The target is a universal stress protein family protein from Pseudomonadota.

Target sequence: MYFKNLLVAVDGSDHAMKALELAVQLEDKFDSNLHILSVYRHYGMFESSHSLVRPRQELAGPDEALRQIAQEIVDMAAKRAEELGATGIKKVVKRGKAARTILEYSKDKGIDCIVMGKRGIGDGGGGLLGSTSNRVATLAHCTCITVK

Starting binder: SDQAVIDYALELFQLLRDPLLRIVEEDFELEVSFNFDGDRNSMDIYVRADGSIDISVNIGGKRFDVDPDAR

Folding the sequences together gives this model.
Amino acid sequence: MYFKNLLVAVDGSDHAMKALELAVQLEDKFDSNLHILSVYRHYGMFESSHSLVRPRQELAGPDEALRQIAQEIVDMAAKRAEELGATGIKKVVKRGKAARTILEYSKDKGIDCIVMGKRGIGDGGGGLLGSTSNRVATLAHCTCITVK
Amino acid sequence: SDQAVIDYALELFQLLRDPLLRIVEEDFELEVSFNFDGDRNSMDIYVRADGSIDISVNIGGKRFDVDPDAR
């Protein structure tokens, strides 16, 4: 019950970094195992622009570019967490729909607390509720914390 | 009962108080939402840069403003 297995989902947004900072404080207080996850999605532009002819190499490249960006996001988040005192961090990059992937990973790894930013990069800047954070908070099997 | 949910939320808040205050020391305001006991019970915590805290507990669509220093 005391936040033994924490997941923080990061996407490079300021809200995700605030969520990371809280997760590190929780990890310190409860001696938690901290997982840092970034999910990259299907490159919808290629799917929605089927009439746009691209070389095979170029079409495969966008997925790899998105994966590399997600890896960089997780690496930077882990470095920041270590600067704040976290240890034993598990870095994870997954491909898929963000909310579904977060929920599936959480069940698979026995996550008992999910920490997220209220908004992500794709949600705009206003006071709009992030669709990923809302869906995860609604469907999670465990405590879900959203940071704004 | 509503009071039992409020009591649980306050116990959870006491465990989180210090973690929340430590990240506020960087001069930024926090709003944190916790979902528990399904999607109808939640706690919203507002932490200001001066360390003041407001807590609201939502139970089945009812909102209760709660004193963070209540026993």

Every structure and outcome described here is a model prediction, and none is an experimental result.

The first variant is S33A, which is not predicted to change binding. Binder residue 33 hydrogen-bonds to target T146 backbone to backbone, which alanine does as well as serine. The starting design remains the reference.

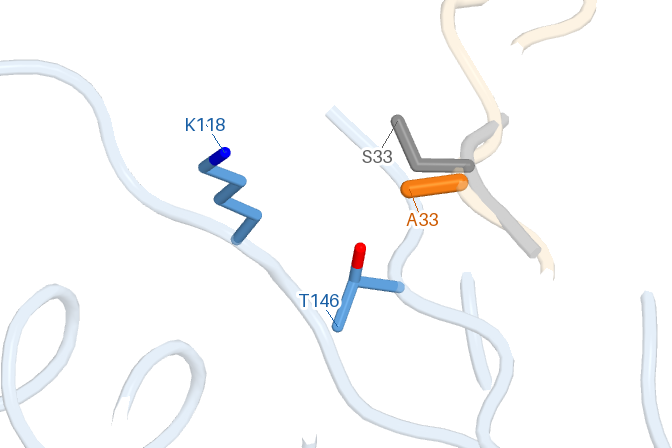
S33A near target K118 and T146, with the old side chain gray, the new one orange and target residues blue. The close-ups each come from a single predicted structure, whose polar contacts are dashed; the text goes by what most predictions agree on, which may be fewer bonds.

For the I23F/S33I/F34L variant, the modelled interface binds no differently. Binder F23 covers target E21, L22 and Q25 as isoleucine did, I33 keeps the backbone bond, and L34 still rests on target I145. These hydrophobic replacements appear to do the same jobs, and none is kept.

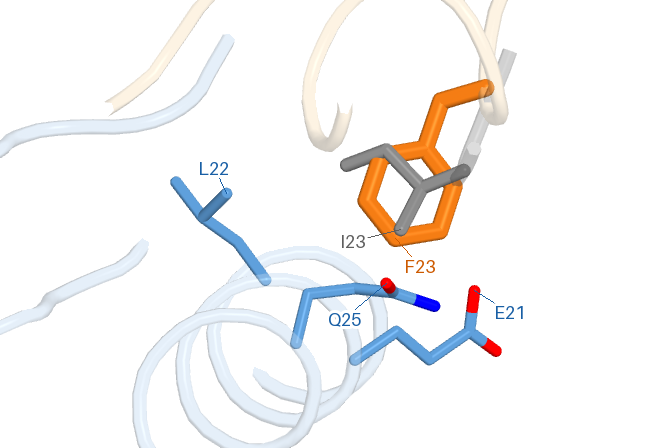
I23F beside target E21, L22 and Q25.

Against the target, the R22N/E25R variant is predicted to perform better than the reference, and replaces it. In the binder's helix, N22 preserves the hydrogen bond to target Q25. In the following loop, E25 had no steady contact, whereas R25 forms a salt bridge with target E21. Exchanging a like charge for an opposite one is a plausible cause, though neither mutation is tested alone.

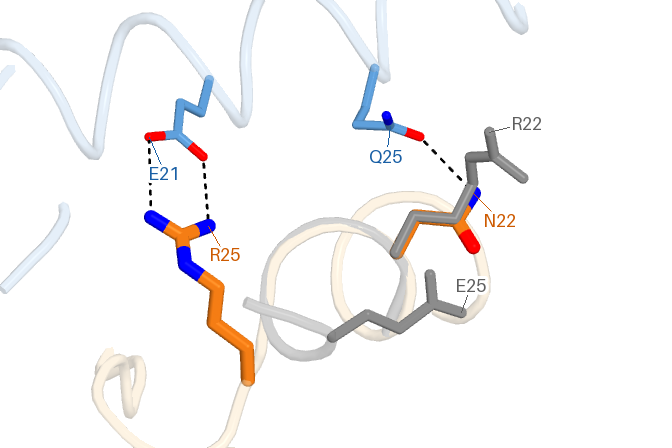
R22N/E25R with target E21 and Q25.

Where Y8K/S33A/D37E is made, predicted affinity climbs, and all three mutations carry forward. Binder positions 8 and 37 make no lasting target contact before or after. However, residue 33 now pairs with target C144 instead of T146, a two-residue shift in strand alignment. S33A alone did not do this in the starting design, so the credit stays with the combination.

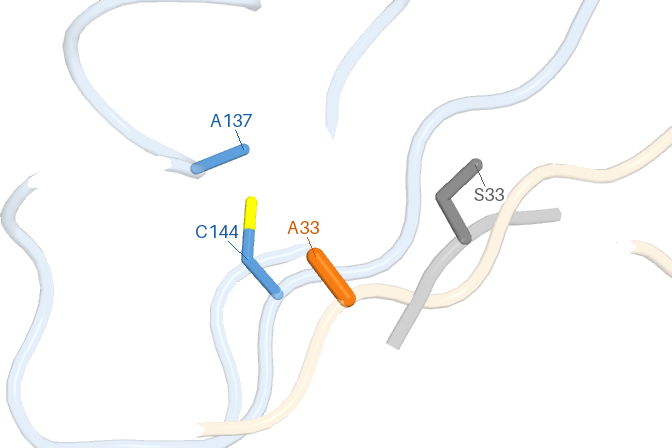
S33A near target A137 and C144, with the old binder laid onto the new pose.

With P19Y, binding holds steady in the model, and the reference stands. The binder's proline sits against Q25, L26 and K29 of a target helix, while tyrosine keeps Q25 and K29 but loses L26. Binder N35 and R40 gain hydrogen bonds to the target backbone, perhaps offsetting lost helix contacts.

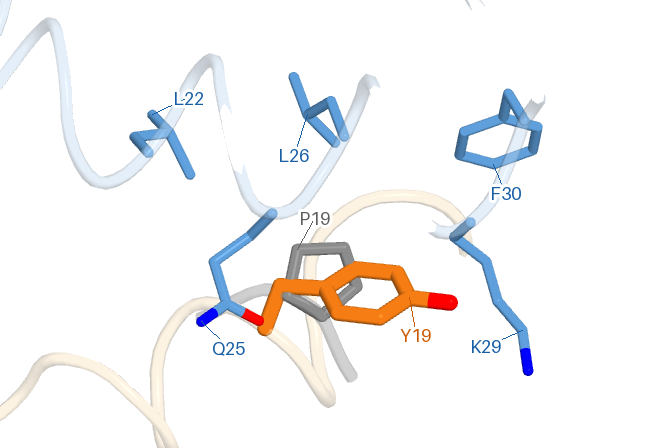
P19Y among target L22, Q25, L26, K29 and F30.

With E26K/E29D, affinity is expected to decrease, so the pair is dropped. Binder loop position 26 has no steady contact with either side chain. Binder E29 pairs with the backbone of target K148, but D29 loses that bond and only grazes target K18. Aspartate is a poor strand former and may loosen this end of the pairing.

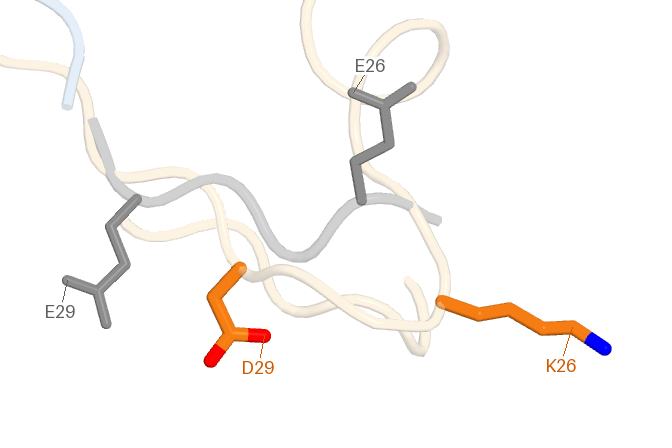
E26K/E29D with the old binder laid onto the new pose and no target residue close enough to draw.

Next is E26K alone, which greatly helps predicted binding and becomes the reference. This points to E29D as the liability in the previous pair. Binder K26 still has no steady target contact. Elsewhere, binder L16 reaches target I145, and binder N35 and R40 bond to the backbone of target H141 and A140. P19Y gained those same contacts without benefit, so they do not fully explain the result.

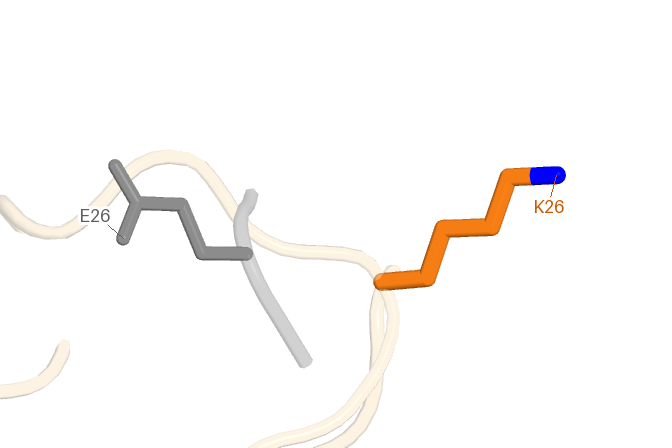
E26K with the old binder laid onto the new pose and no target residue within drawing range.

For the E29R/L30V variant, the computed interface binds about as well as the reference, which is unchanged. Binder residue 29 trades a salt bridge with target K148 for a nearby like charge, yet keeps its backbone bond. Binder V30 touches target V147 as well as I145. Either the effects cancel or the salt bridge matters little.

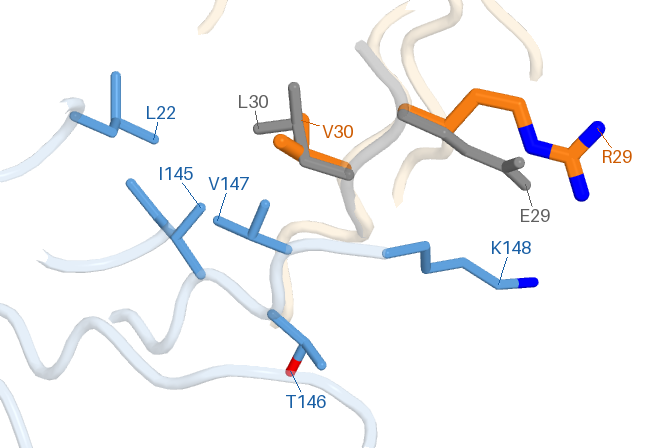
E29R/L30V beside target L22 and the strand from I145 to K148.

The E11P/L20F/R25E/L30K variant is predicted to perform far worse than the reference and is discarded. It yields no reliable pose, so only the old contacts can guide an explanation. Binder E11 bonded to target Y2, while binder L20 and L30 lay against target L22 and I145. Proline may break the helix, lysine puts charge on a hydrophobic patch, and E25 restores an acid near target E21. Any of these could contribute.

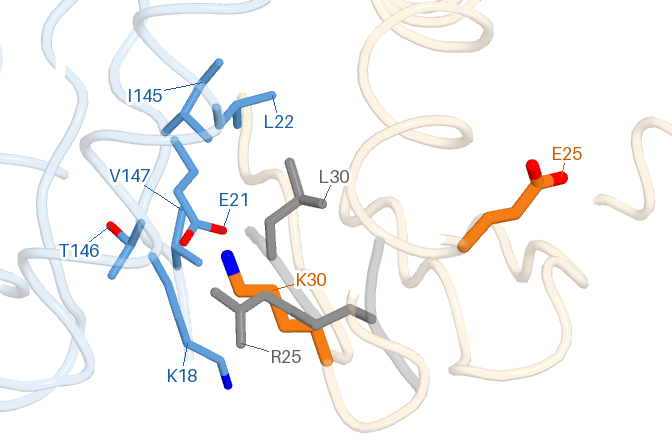
L30K and R25E near target K18, E21, L22 and I145, with the variant laid onto the earlier pose.

Where Q14R/L15A/E29R/L30V is made, modelled affinity climbs, and all four mutations join the reference. The strand pair behaves as before, when it was neutral, which implicates the two helix mutations, at least in this combination. Binder residue 14 only brushes target K29 either way. Binder A15 gives up target Y2, keeps F3 and F30, and adds a backbone hydrogen bond to target K29. The smaller side chain may let the helix settle closer.

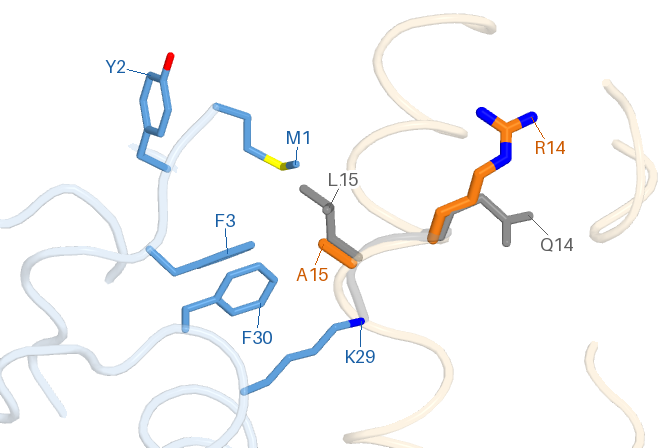
L15A and Q14R near target M1, Y2, F3, K29 and F30.

With F28M/E31K/V32Q/R40L, predicted binding drops sharply, no dependable pose emerges, and the variant is set aside. In the reference, binder F28 leans on target K18, E31 pairs with target T146, and V32 covers target I145. Binder R40 bonds to the backbone of target A137, A140 and C142, which a leucine side chain cannot do. That loss and a polar glutamine against I145 are plausible but unseparated causes.

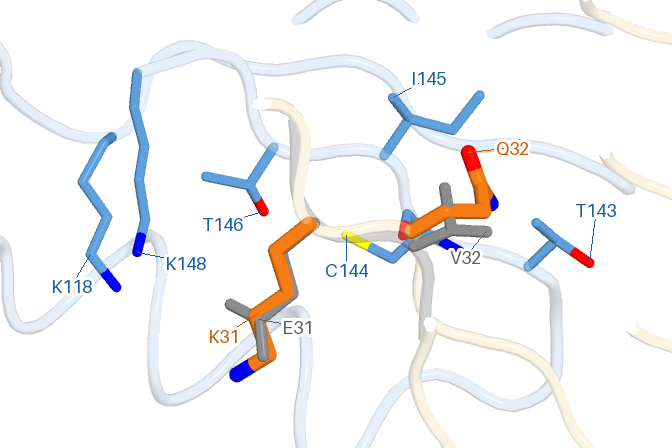
E31K and V32Q near target K118, T143 to T146 and K148, with the variant laid onto the earlier pose.

With V32I, affinity is expected to decrease, so valine stays. Both side chains contact target I145, but in the variant binder A15 leaves target F3 and F30 for Y2. The extra methyl group may crowd the space and displace the binder's helix.

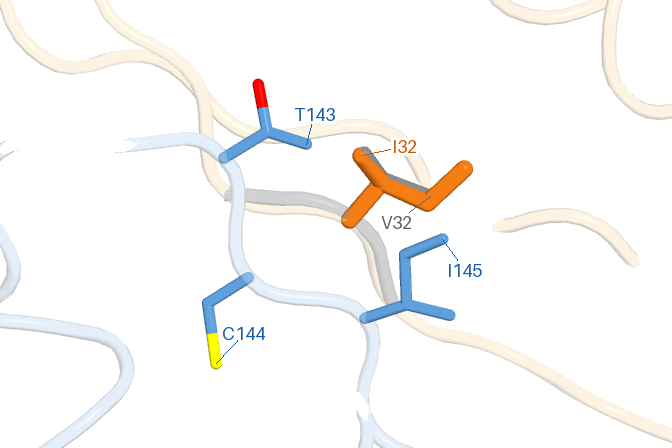
V32I beside target T143, C144 and I145.

L16M/E31L makes no appreciable difference to predicted binding and is not retained. Binder M16 keeps target F3 and I145 but loses L26. Binder L31 keeps the backbone bond to target T146, suggesting that this position does not need an acid.

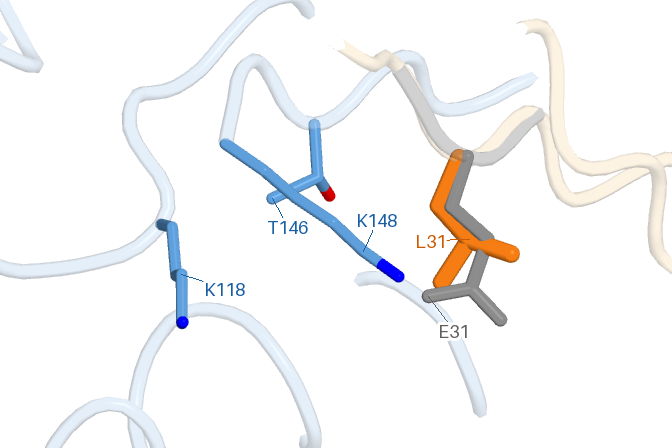
E31L near target K118, T146 and K148.

For the K8V/E11F/N22K/R40E variant, the modelled interface binds worse, and the reference stands. Binder position 8 remains out of contact, and F11 gains target Y2. Binder K22 loses the hydrogen bond to target Q25, and E40 merely touches target T138. Glutamate cannot donate hydrogen bonds to backbone carbonyls as arginine does, so the lost bonds at 22 and 40 are the likeliest causes.

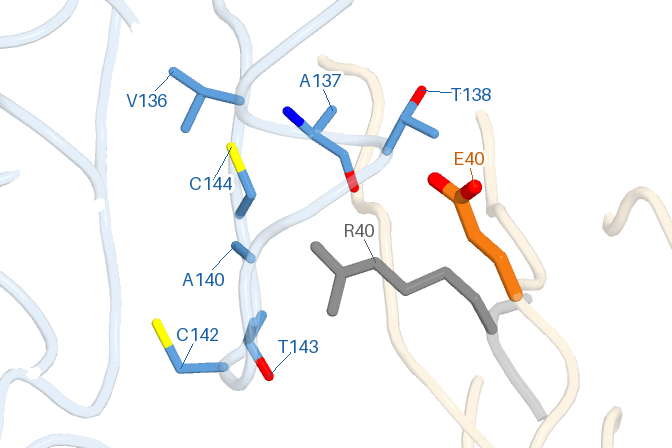
R40E beside target V136, A137, T138, A140 and C142 to C144.

The K8V/P19M/F28Q/A33I variant is predicted to perform far worse than the reference and is rejected. Binder V8 has no steady contact, and I33 keeps alanine's contacts. Binder M19 trades target K29 for L22, and Q28 largely loses phenylalanine's hold on target K18. Binder A15, L16 and L20 each lose a hydrophobic contact too, suggesting a poorly seated helix, though no single mutation can be blamed.

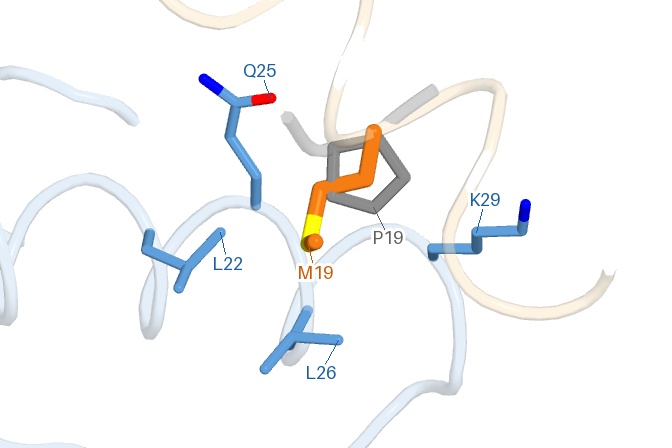
P19M among target L22, Q25, L26 and K29.

Where E11F/R29F/A33G is made, computed affinity is preserved, and the reference is unchanged. Binder F11 reaches target Y2, F29 removes the like charge beside target K148, and G33 loses contact with target A137. Both strand positions keep their backbone bonds, which may matter more than their side chains.

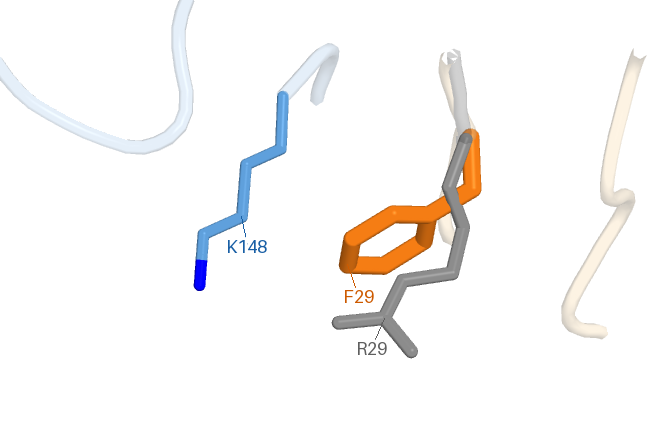
R29F beside target K148.

With E11S/R25M/R29Q/R40D, binding drops steeply in the model, and nothing carries forward. Binder S11 hardly reaches target Y2, and Q29 stays paired with target K148. Binder M25 rests on target K18 and V147 but forfeits the salt bridge with E21, while D40 has no steady contact. Losing both arginines' interactions probably accounts for the decline.

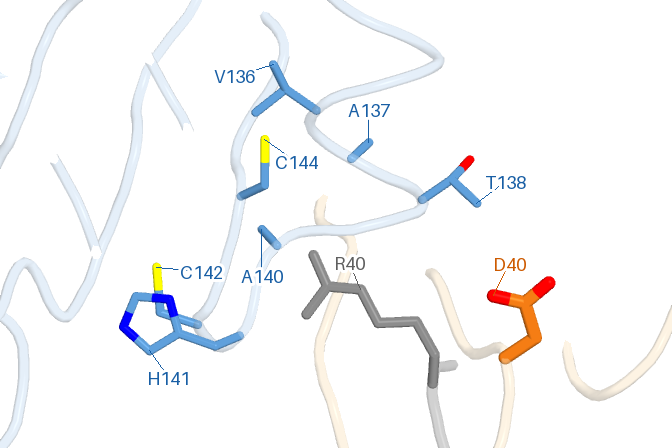
R40D near target V136, A137, T138, A140, H141, C142 and C144.

With E31Q, affinity is expected to stay put, and glutamate is retained. Binder Q31 keeps the backbone bond to target T146, again suggesting the acid is dispensable. Binder A15 loses target F3 and F30 here without penalty, which weakens that explanation for the V32I result.

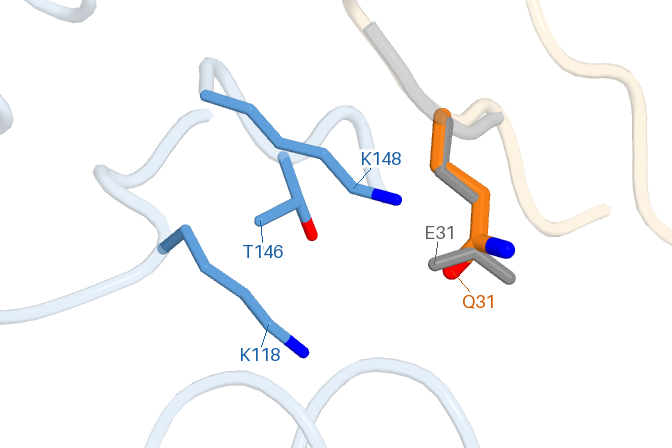
E31Q near target K118, T146 and K148.

The best design overall carries Y8K/Q14R/L15A/R22N/E25R/E26K/E29R/L30V/S33A/D37E. It has a confidently modelled interface and is predicted to bind far better than the start.

Final binder: SDQAVIDKALELFRALRDPLLNIVRKDFRVEVAFNFEGDRNSMDIYVRADGSIDISVNIGGKRFDVDPDAR

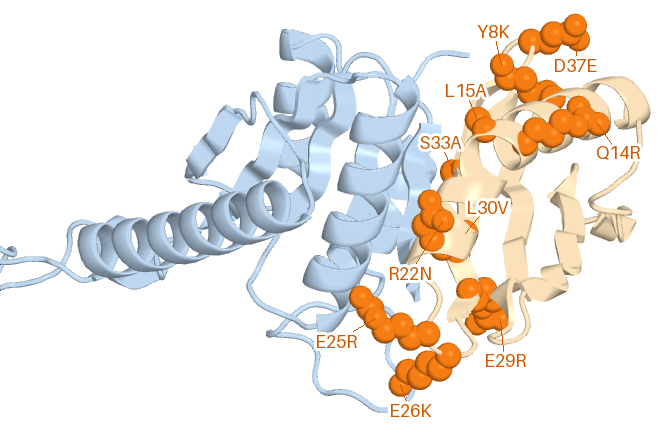
The final complex, with the target pale blue, the binder pale orange and side chains that differ from the start as orange spheres.

The predictions favor a binder strand whose residues 29, 31 and 33 pair with target K148, T146 and C144. These positions accept varied side chains, though aspartate at 29 is disfavored. Between them, compact hydrophobic residues at 30 and 32 cover target I145, and even isoleucine at 32 fares worse than valine.

The favored binder helix presents a small A15 and hydrophobic L16, P19, L20 and I23 to the surface around target F3, L22, L26 and F30, with N22 bonding to target Q25. Lysine beats glutamate at binder loop position 26, despite making no steady contact.

Binder R25 facing target E21, F28 against target K18, and R40 bonding to the target backbone from A137 to C142 all look worth keeping. Every variant that replaces one is predicted to bind worse, although always alongside other mutations. The predictions likewise argue against combinations that put polar residues over target I145 or proline at binder position 11.